The target is the copper chaperone PCu(A)C from Hyphomicrobiales. The binder's site is a group of β-strands and their neighbouring loops, together with a charged stretch at the target's C-terminus, here called the tail.

Target sequence: MKPKLHLLLLAVVAVPSITVEGSAREILVSHENSVKMLQIEHAEVLISSSNTSLRTMYLTIWNGTTSSENLIGVESDSFTGVTVFRNTFGRRERMNNVLTIPAHAELKMVEPGVHLALDGFVANPLQPNTMPLTLRFERSGSITVNAKIVQDRSELTHHRHGEQDTPSE

The starting minibinder, 70 residues long: SRPRELVLRDGEIVIEVRRLRRPGRVRVEMRTRDGKNALEFAMDLENLVEAARLYAGPEPAAALARALAR

Predicted starting complex, target first:
């Protein structure tokens, strides 16, 4: 009897859903987004020169896969940790430290809304305008991107991209 | 037929839903009335109520489900 072998075969069959090798790329988001993979469409970090306690990260994440995805960690040599500010819509409850992006969904963090606060920021004088990030996703694994560093909130990207709204009548 | 825009207010929670160009797709903003806790999705309509449950809470999500059923 080889029940462990049968279990291994079942696990191998389940592995075809492995899209853990997501490609980490900054790409222009096309309208009517048809990309079938997880992508980081936008990553910006505000390191305010006028308010040194204001160190925040804004992400735009496209989940083009057929499964829900969870962002479970954000890491960089430029900080020691992050605090995820979650929406506490009318209730003061502790929430898990994950951000869920449903299948076929684009999540956009917009100022002043949901964002990641950085702790222990250390500037890199050799790369003053970019911050390498490792984003850990529960299903897709780790993705690396270069976030743009800005010093003033007026430099944050405000343009809507991705899917278009239905035109007005 | 569904309106192009739906605005739900449930206490301190505001959920705004708009149709996207592709059928069955919506843009949703979930925020507090003061605007300090906002989150935006572009997503399949079928996932909207669950997203509202996760980010806005069970009560606003149930209200949204009732509004969508009309």
């Amino acid at each position: 009897m080889k029940p462990k072998l049968h279990l291994l075969l079942l696990a191998v069959v389940a592995v075809p859903s492995i899209t853990v090798e997501g490609s980490a790329r900054e790409i222009l988001v096309s309208h009517e987004n048809s990309v079938k993979m997880l992508q980081i469409e936008h990553a910006e970090v505000l390191i305010s020169s006028s308010n040194t306690s204001l160190r925040t990260m804004y992400l735009t994440i496209w989940n083009g896969t057929t499964s829900s995805e969870n962002l479970i960690g954000v890491e960089s040599d430029s900080f020691t940790g992050v605090t995820v500010f979650r929406n506490t819509f009318g209730r003061r409850e502790r929430m898990n430290n994950v951000l869920t992006i449903p299948a076929h969904a684009e999540l956009k963090m917009v100022e002043p809304g949901v964002h990641l606060a950085l702790d222990g920021f250390v500037a890199n004088p050799l790369q003053p305008n970019t911050m390498p990030l490792t984003l850990r996703f529960e299903r897709s694994g780790s993705i690396t991107v270069n976030a743009k560093i800005v010093q003033d909130r007026s430099e944050l990207t405000h343009h809507r991209h991705g899917e278009q709204d239905t035109p007005s009548e | 037929s569904r309106p192009r825009e739906l605005v739900l207010r449930d206490g301190e929670i505001v959920i705004e839903v708009r149709r996207l160009r592709r059928p069955g797709r919506v843009r949703v903003e979930m925020r507090t009335r003061d605007g300090k806790n906002a989150l935006e999705f572009a997503m399949d309509l079928e996932n909207l109520v669950e997203a509202a449950r996760l980010y806005a809470g069970p009560e606003p999500a149930a209200a949204l489900a009732r509004a969508l059923a009309r």

Binder strand 4 pairs with the backbone of target Glu106, Lys108 and Val114. Strands 2 and 3 and the loop between them meet the tail, while helix 1 lies against target Phe89 and Thr100. All structures and mutation effects here come from computational prediction, not measurement. Each design is made from and compared with the reference, the best sequence so far.

## Design 1: Two arginines

What does Arg4Glu + Arg27His do? It is predicted to impair binding severely. On strand 3, Arg27 forms a salt bridge with target Asp165 and hydrogen-bonds to the backbone of target Glu163, whereas His27 has no lasting contact. Loop position 4 loses a marginal touch, the binder shifts, and its hydrogen bonds to target Thr166 disappear. Neither mutation can be blamed alone.

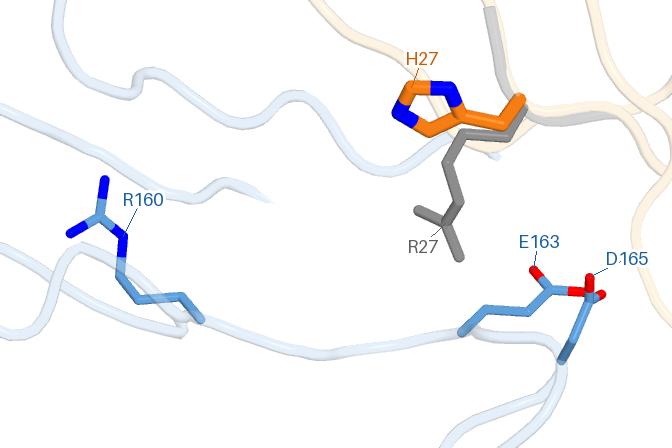
Arg27His near target Arg160, Glu163 and Asp165, with the old side chain gray, the new one orange and target residues blue. In every panel, a dashed line is a polar contact in that particular model; a bond that most other predictions lack is treated as absent in the text.

## Design 2: A larger ring

How does Phe41Trp fare on strand 4? Predicted binding is greatly impaired. Both rings rest against target Pro102 and Leu107, but binder Met43 loses target Pro102 while new contacts form elsewhere. The larger indole may disturb nearby packing, though the contacts hardly explain so large an effect.

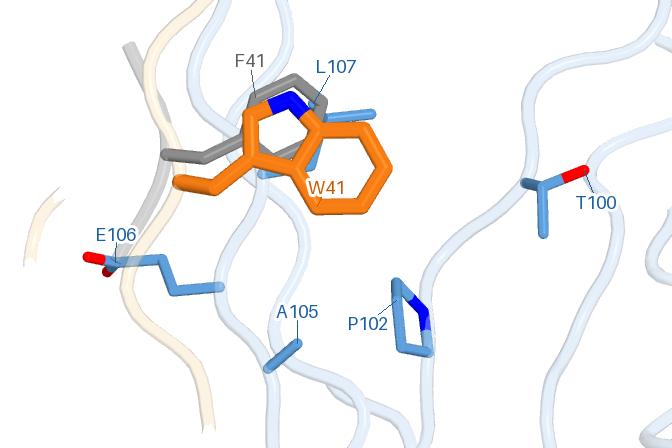
Phe41Trp beside target Pro102 and Leu107.

## Design 3: Serine in strand 4

What follows from Leu39Ser? This mutation is predicted to impair binding sharply. Leucine nestles against target Leu107 and Val114, while serine only grazes Val114. The binder moves, and its Phe41 and Met43 leave target Pro102. A small polar side chain probably cannot cover this hydrophobic patch.

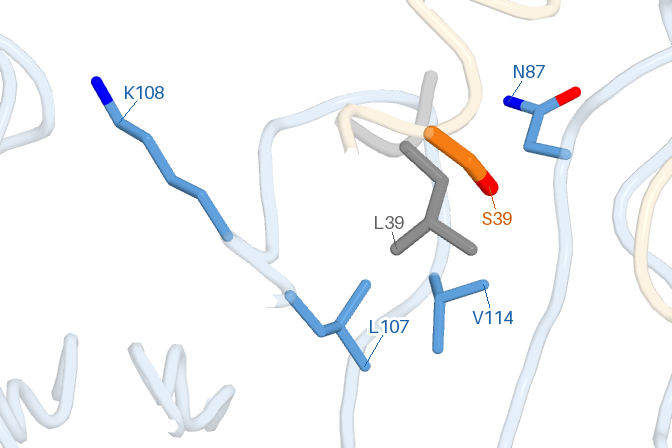
Leu39Ser with target Leu107, Lys108 and Val114.

## Design 4: Leucine in the helix

What is the effect of Ala56Leu? It is predicted to impair binding. Alanine sits against target Phe89, and leucine exchanges that contact for a backbone hydrogen bond to target Arg86. Binder Tyr55 gains hydrophobic contacts, but binder Phe41 loses target Pro102. In this setting, the extra bulk may force a less favorable arrangement.

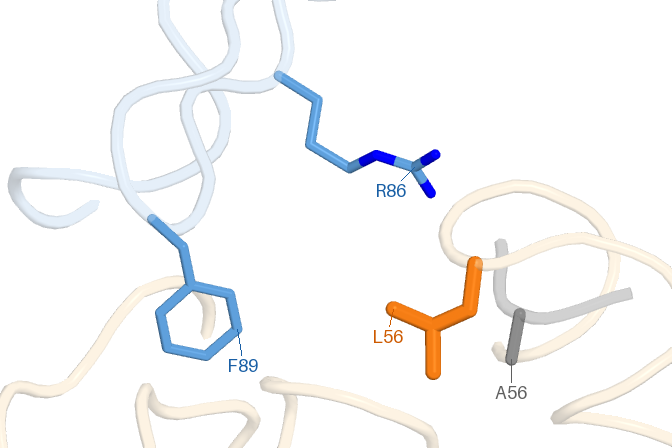
Ala56Leu near target Arg86 and Phe89.

## Design 5: Strand 4 and its entry loop

How does Asn37Pro + Ala42Val compare? The pair is predicted to improve binding and becomes the reference. Loop residue Asn37 touches target Asn87; Pro37 instead lies against target Val110 and Pro112 and makes a backbone hydrogen bond with target Gly113. Val42 keeps alanine's backbone pairing with target Glu106 and also reaches target Glu163. Proline may stiffen the loop, and valine suits β-strands, but their contributions cannot be separated here.

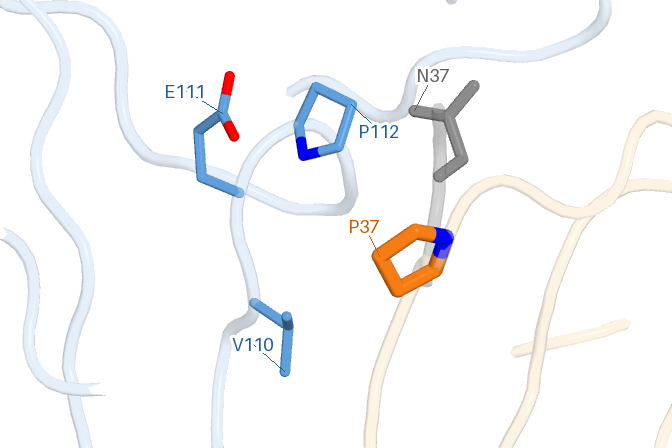
Asn37Pro by target Val110, Glu111 and Pro112, with the old binder overlaid on the new pose.

## Design 6: Two hydroxyl groups

What happens with Arg4Ser + Met43Thr? A large impairment of binding is predicted. Loop position 4 has no stable contact before or after. On strand 4, Met43 rests on target Pro102, while Thr43 meets target Ala105 instead. The binder shifts, and its Leu39 loses target Met109. Removing the long nonpolar methionine is the likelier cause, although it is not tested alone.

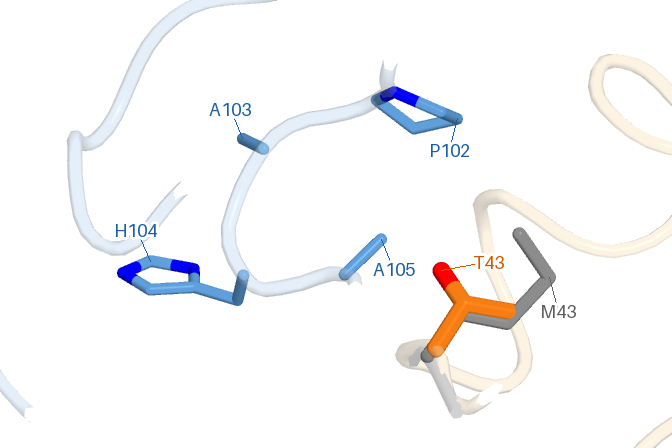
Met43Thr beside target Pro102 and Ala105.

## Design 7: A branched side chain

What does Ala38Ile bring to strand 4? It is predicted to improve binding, and it joins Pro37 and Val42 in the reference. The backbone pairing with target Val114 remains, and isoleucine adds packing against target Arg86 and Thr88. Binder Thr32 also gains target Phe89. The strand-favoring side chain plausibly fills space that alanine leaves empty.

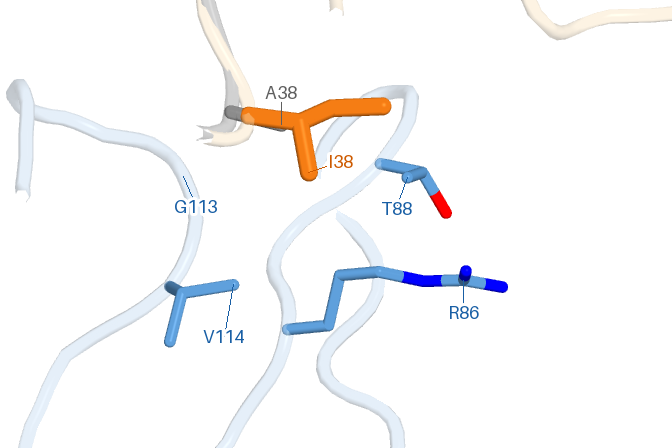
Ala38Ile among target Arg86, Thr88 and Val114.

## Design 8: Two aromatic residues

Where does Arg25Tyr + Met43Phe lead? It is predicted to impair binding drastically. In the reference, Arg25 on strand 3 hydrogen-bonds to the backbone of target His104 and forms a salt bridge with target Glu163, while Met43 touches target Pro102. The variant cannot be placed reliably, so its contacts are unknown. Lost charge or a poorly fitting ring could be responsible.

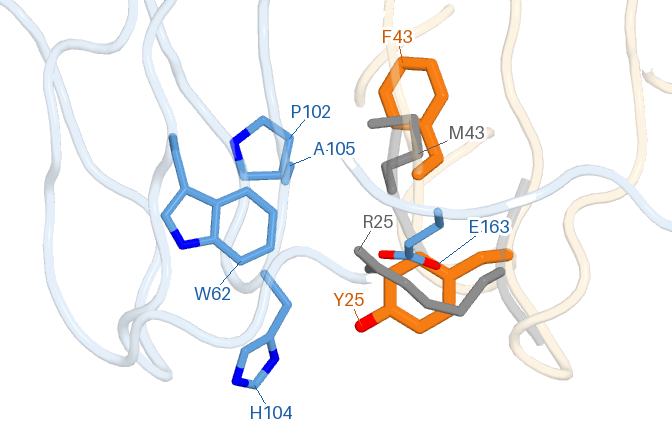
Arg25Tyr + Met43Phe overlaid on the reference pose, near target Pro102, His104 and Glu163.

## Design 9: Alanine in the entry loop

Does Pro37Ala make a difference? Predicted binding is essentially unchanged, and the reference keeps proline. Alanine preserves both the packing against target Val110 and the backbone bond with target Gly113. The proline ring therefore seems dispensable, at least with Ile38 and Val42 present.

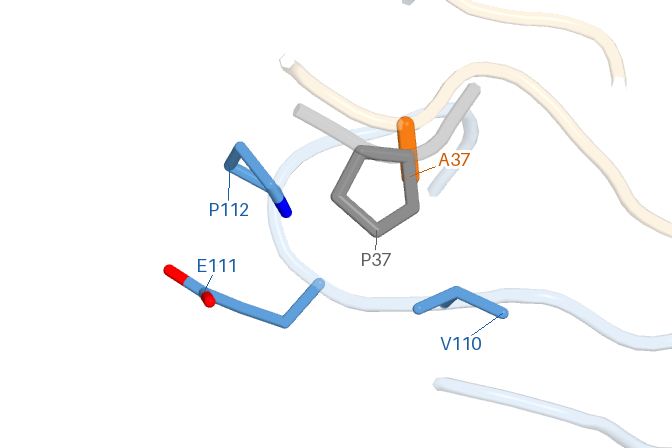
Pro37Ala next to target Val110, Glu111 and Pro112.

## Design 10: A charge reversal

What comes of Arg27Glu on strand 3? Binding is predicted to stay about the same, and Arg27 is retained. Glutamate gives up the bonds to target Glu163 and Asp165 and sits near the latter's like charge, as the binder shifts. Arginine, however, lies close to positive target Arg160, so relieving that repulsion may offset the losses. Losing Arg27's contacts is thus unlikely to explain design 1 by itself.

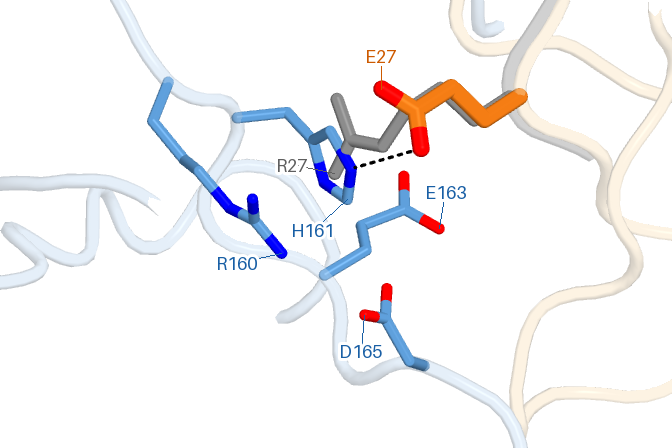
Arg27Glu with target Arg160, Glu163 and Asp165.

## Design 11: Position 56 in a new background

How does Ala56Leu behave in the current reference? This time it is predicted to leave binding much as it is, and it is not adopted. Ala56 now makes a backbone hydrogen bond to target Arg86, which Leu56 merely brushes in a shifted pose. Unlike in design 4, alanine has no contact with target Phe89 to lose, which may account for the difference.

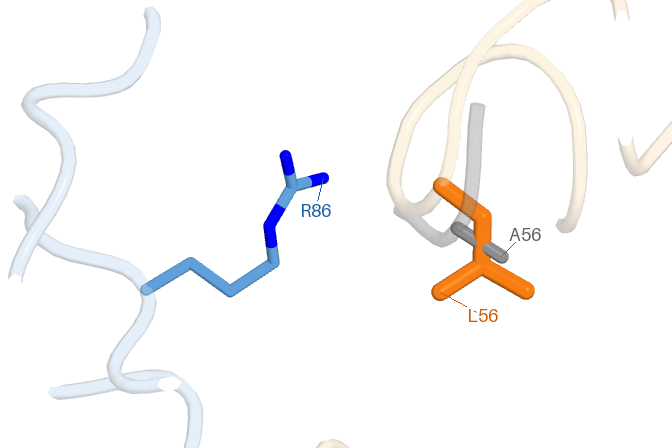
Ala56Leu by target Arg86, with the old binder superimposed on the new pose.

## Design 12: Two glutamates

What does Glu12Phe + Glu29Gly change? Predicted binding holds level, so the reference stands. Loop position 12 leans on target Phe89 with either side chain. On strand 3, glycine removes Glu29's salt bridge with target Arg160. Either both mutations matter little, or aromatic packing compensates for the missing bridge.

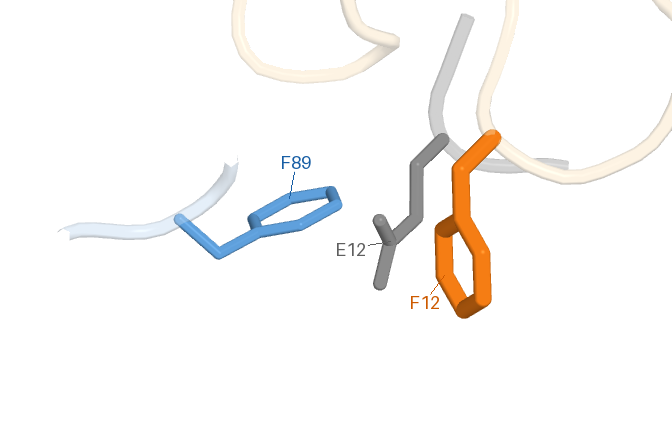
Glu12Phe beside target Phe89.

## Design 13: Loop charges

How does Arg22Val + Arg33Glu turn out? No appreciable change in binding is predicted, and neither mutation is kept. Val22 loses arginine's salt bridge with target Glu32, while Glu33 settles against target Phe89, which Arg33 only skims. Binder Glu40 gains a bridge to target Lys108 as binder Glu29 loses its own, so the exchanges may balance.

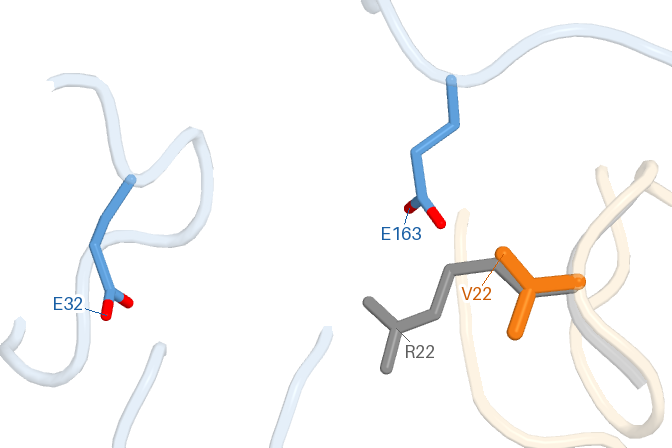
Arg22Val near target Glu32 and Glu163.

## Design 14: Strand 3 and the helix

What results from Arg27His + Tyr55Val? Together they are predicted to impair binding heavily. Tyr55 lies against target Met95, Leu99 and Leu107 and hydrogen-bonds to target Arg86 and Thr100. In the shifted pose, Val55 only grazes target Ala11, and His27 lacks arginine's tail contacts. Since Arg27Glu is tolerated, the missing tyrosine is a plausible cause, but His27 also appears in design 1 and may be harmful itself.

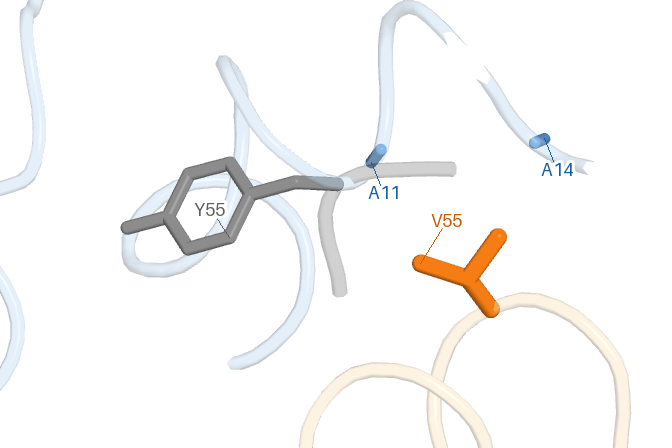
Tyr55Val with target Ala11 and Ala14, the old binder overlaid on the new pose.

## Design 15: Proline in strand 4

What does Leu39Pro do? Binding is predicted to be strongly impaired. Leucine's packing against target Leu107, Met109 and Val114 gives way to glancing contacts, and the binder moves. Proline lacks a backbone NH and may distort the strand. Like serine, it also removes the projecting hydrophobic group that this patch appears to need.

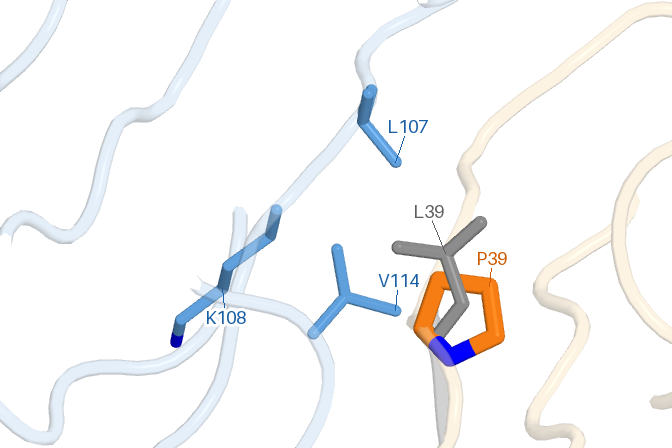
Leu39Pro near target Leu107, Lys108 and Val114, with the old binder superimposed on the new pose.

## Design 16: The loop after strand 2

How does Leu20Lys + Arg21Gly fare? It is predicted to have little effect on binding and is not carried forward. Leu20 contacts target Glu163, Asp165 and Thr166, and Arg21 pairs with the backbone of target Gln164. Neither replacement keeps a steady contact, and the pose changes. This hold on the possibly flexible tail seems to contribute little.

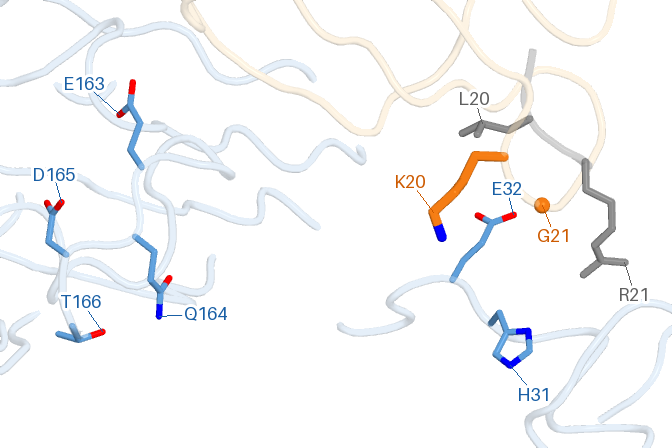
Leu20Lys + Arg21Gly alongside target Glu163, Gln164, Asp165 and Thr166.

## What the predictions favor

The best design overall is Asn37Pro + Ala38Ile + Ala42Val. It is predicted to bind far better than the start, with a confidently modelled interface.

Its sequence: SRPRELVLRDGEIVIEVRRLRRPGRVRVEMRTRDGKPILEFVMDLENLVEAARLYAGPEPAAALARALAR

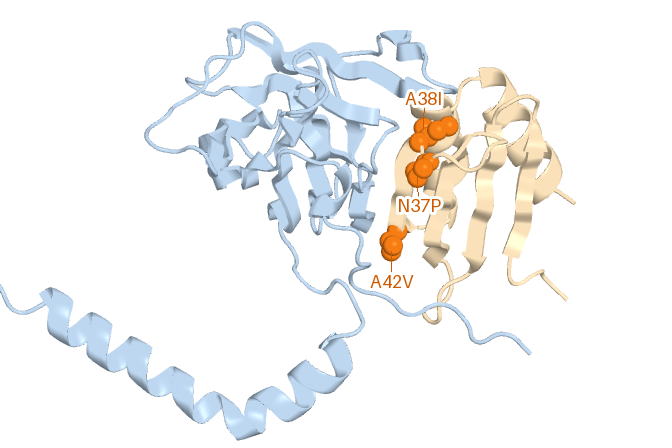
The final complex, with the target pale blue, the binder pale orange and the mutated side chains as orange spheres.

The predictions favor a binder whose strand 4 pairs with the backbone of target Glu106, Lys108 and Val114 and surrounds those bonds with hydrophobic packing. They prefer isoleucine at binder position 38, against target Arg86 and Thr88; leucine at 39, against target Leu107, Met109 and Val114; and phenylalanine at 41. Proline and alanine both serve at 37. Paired mutations give less direct support to binder Val42, the flexible nonpolar Met43, the positive Arg25 and the aromatic, hydrogen-bonding Tyr55.

Many contacts with the target's tail appear exchangeable. The predictions argue against serine or proline at binder position 39 and tryptophan at 41, and they suggest caution with histidine at 27 and extra bulk at 56.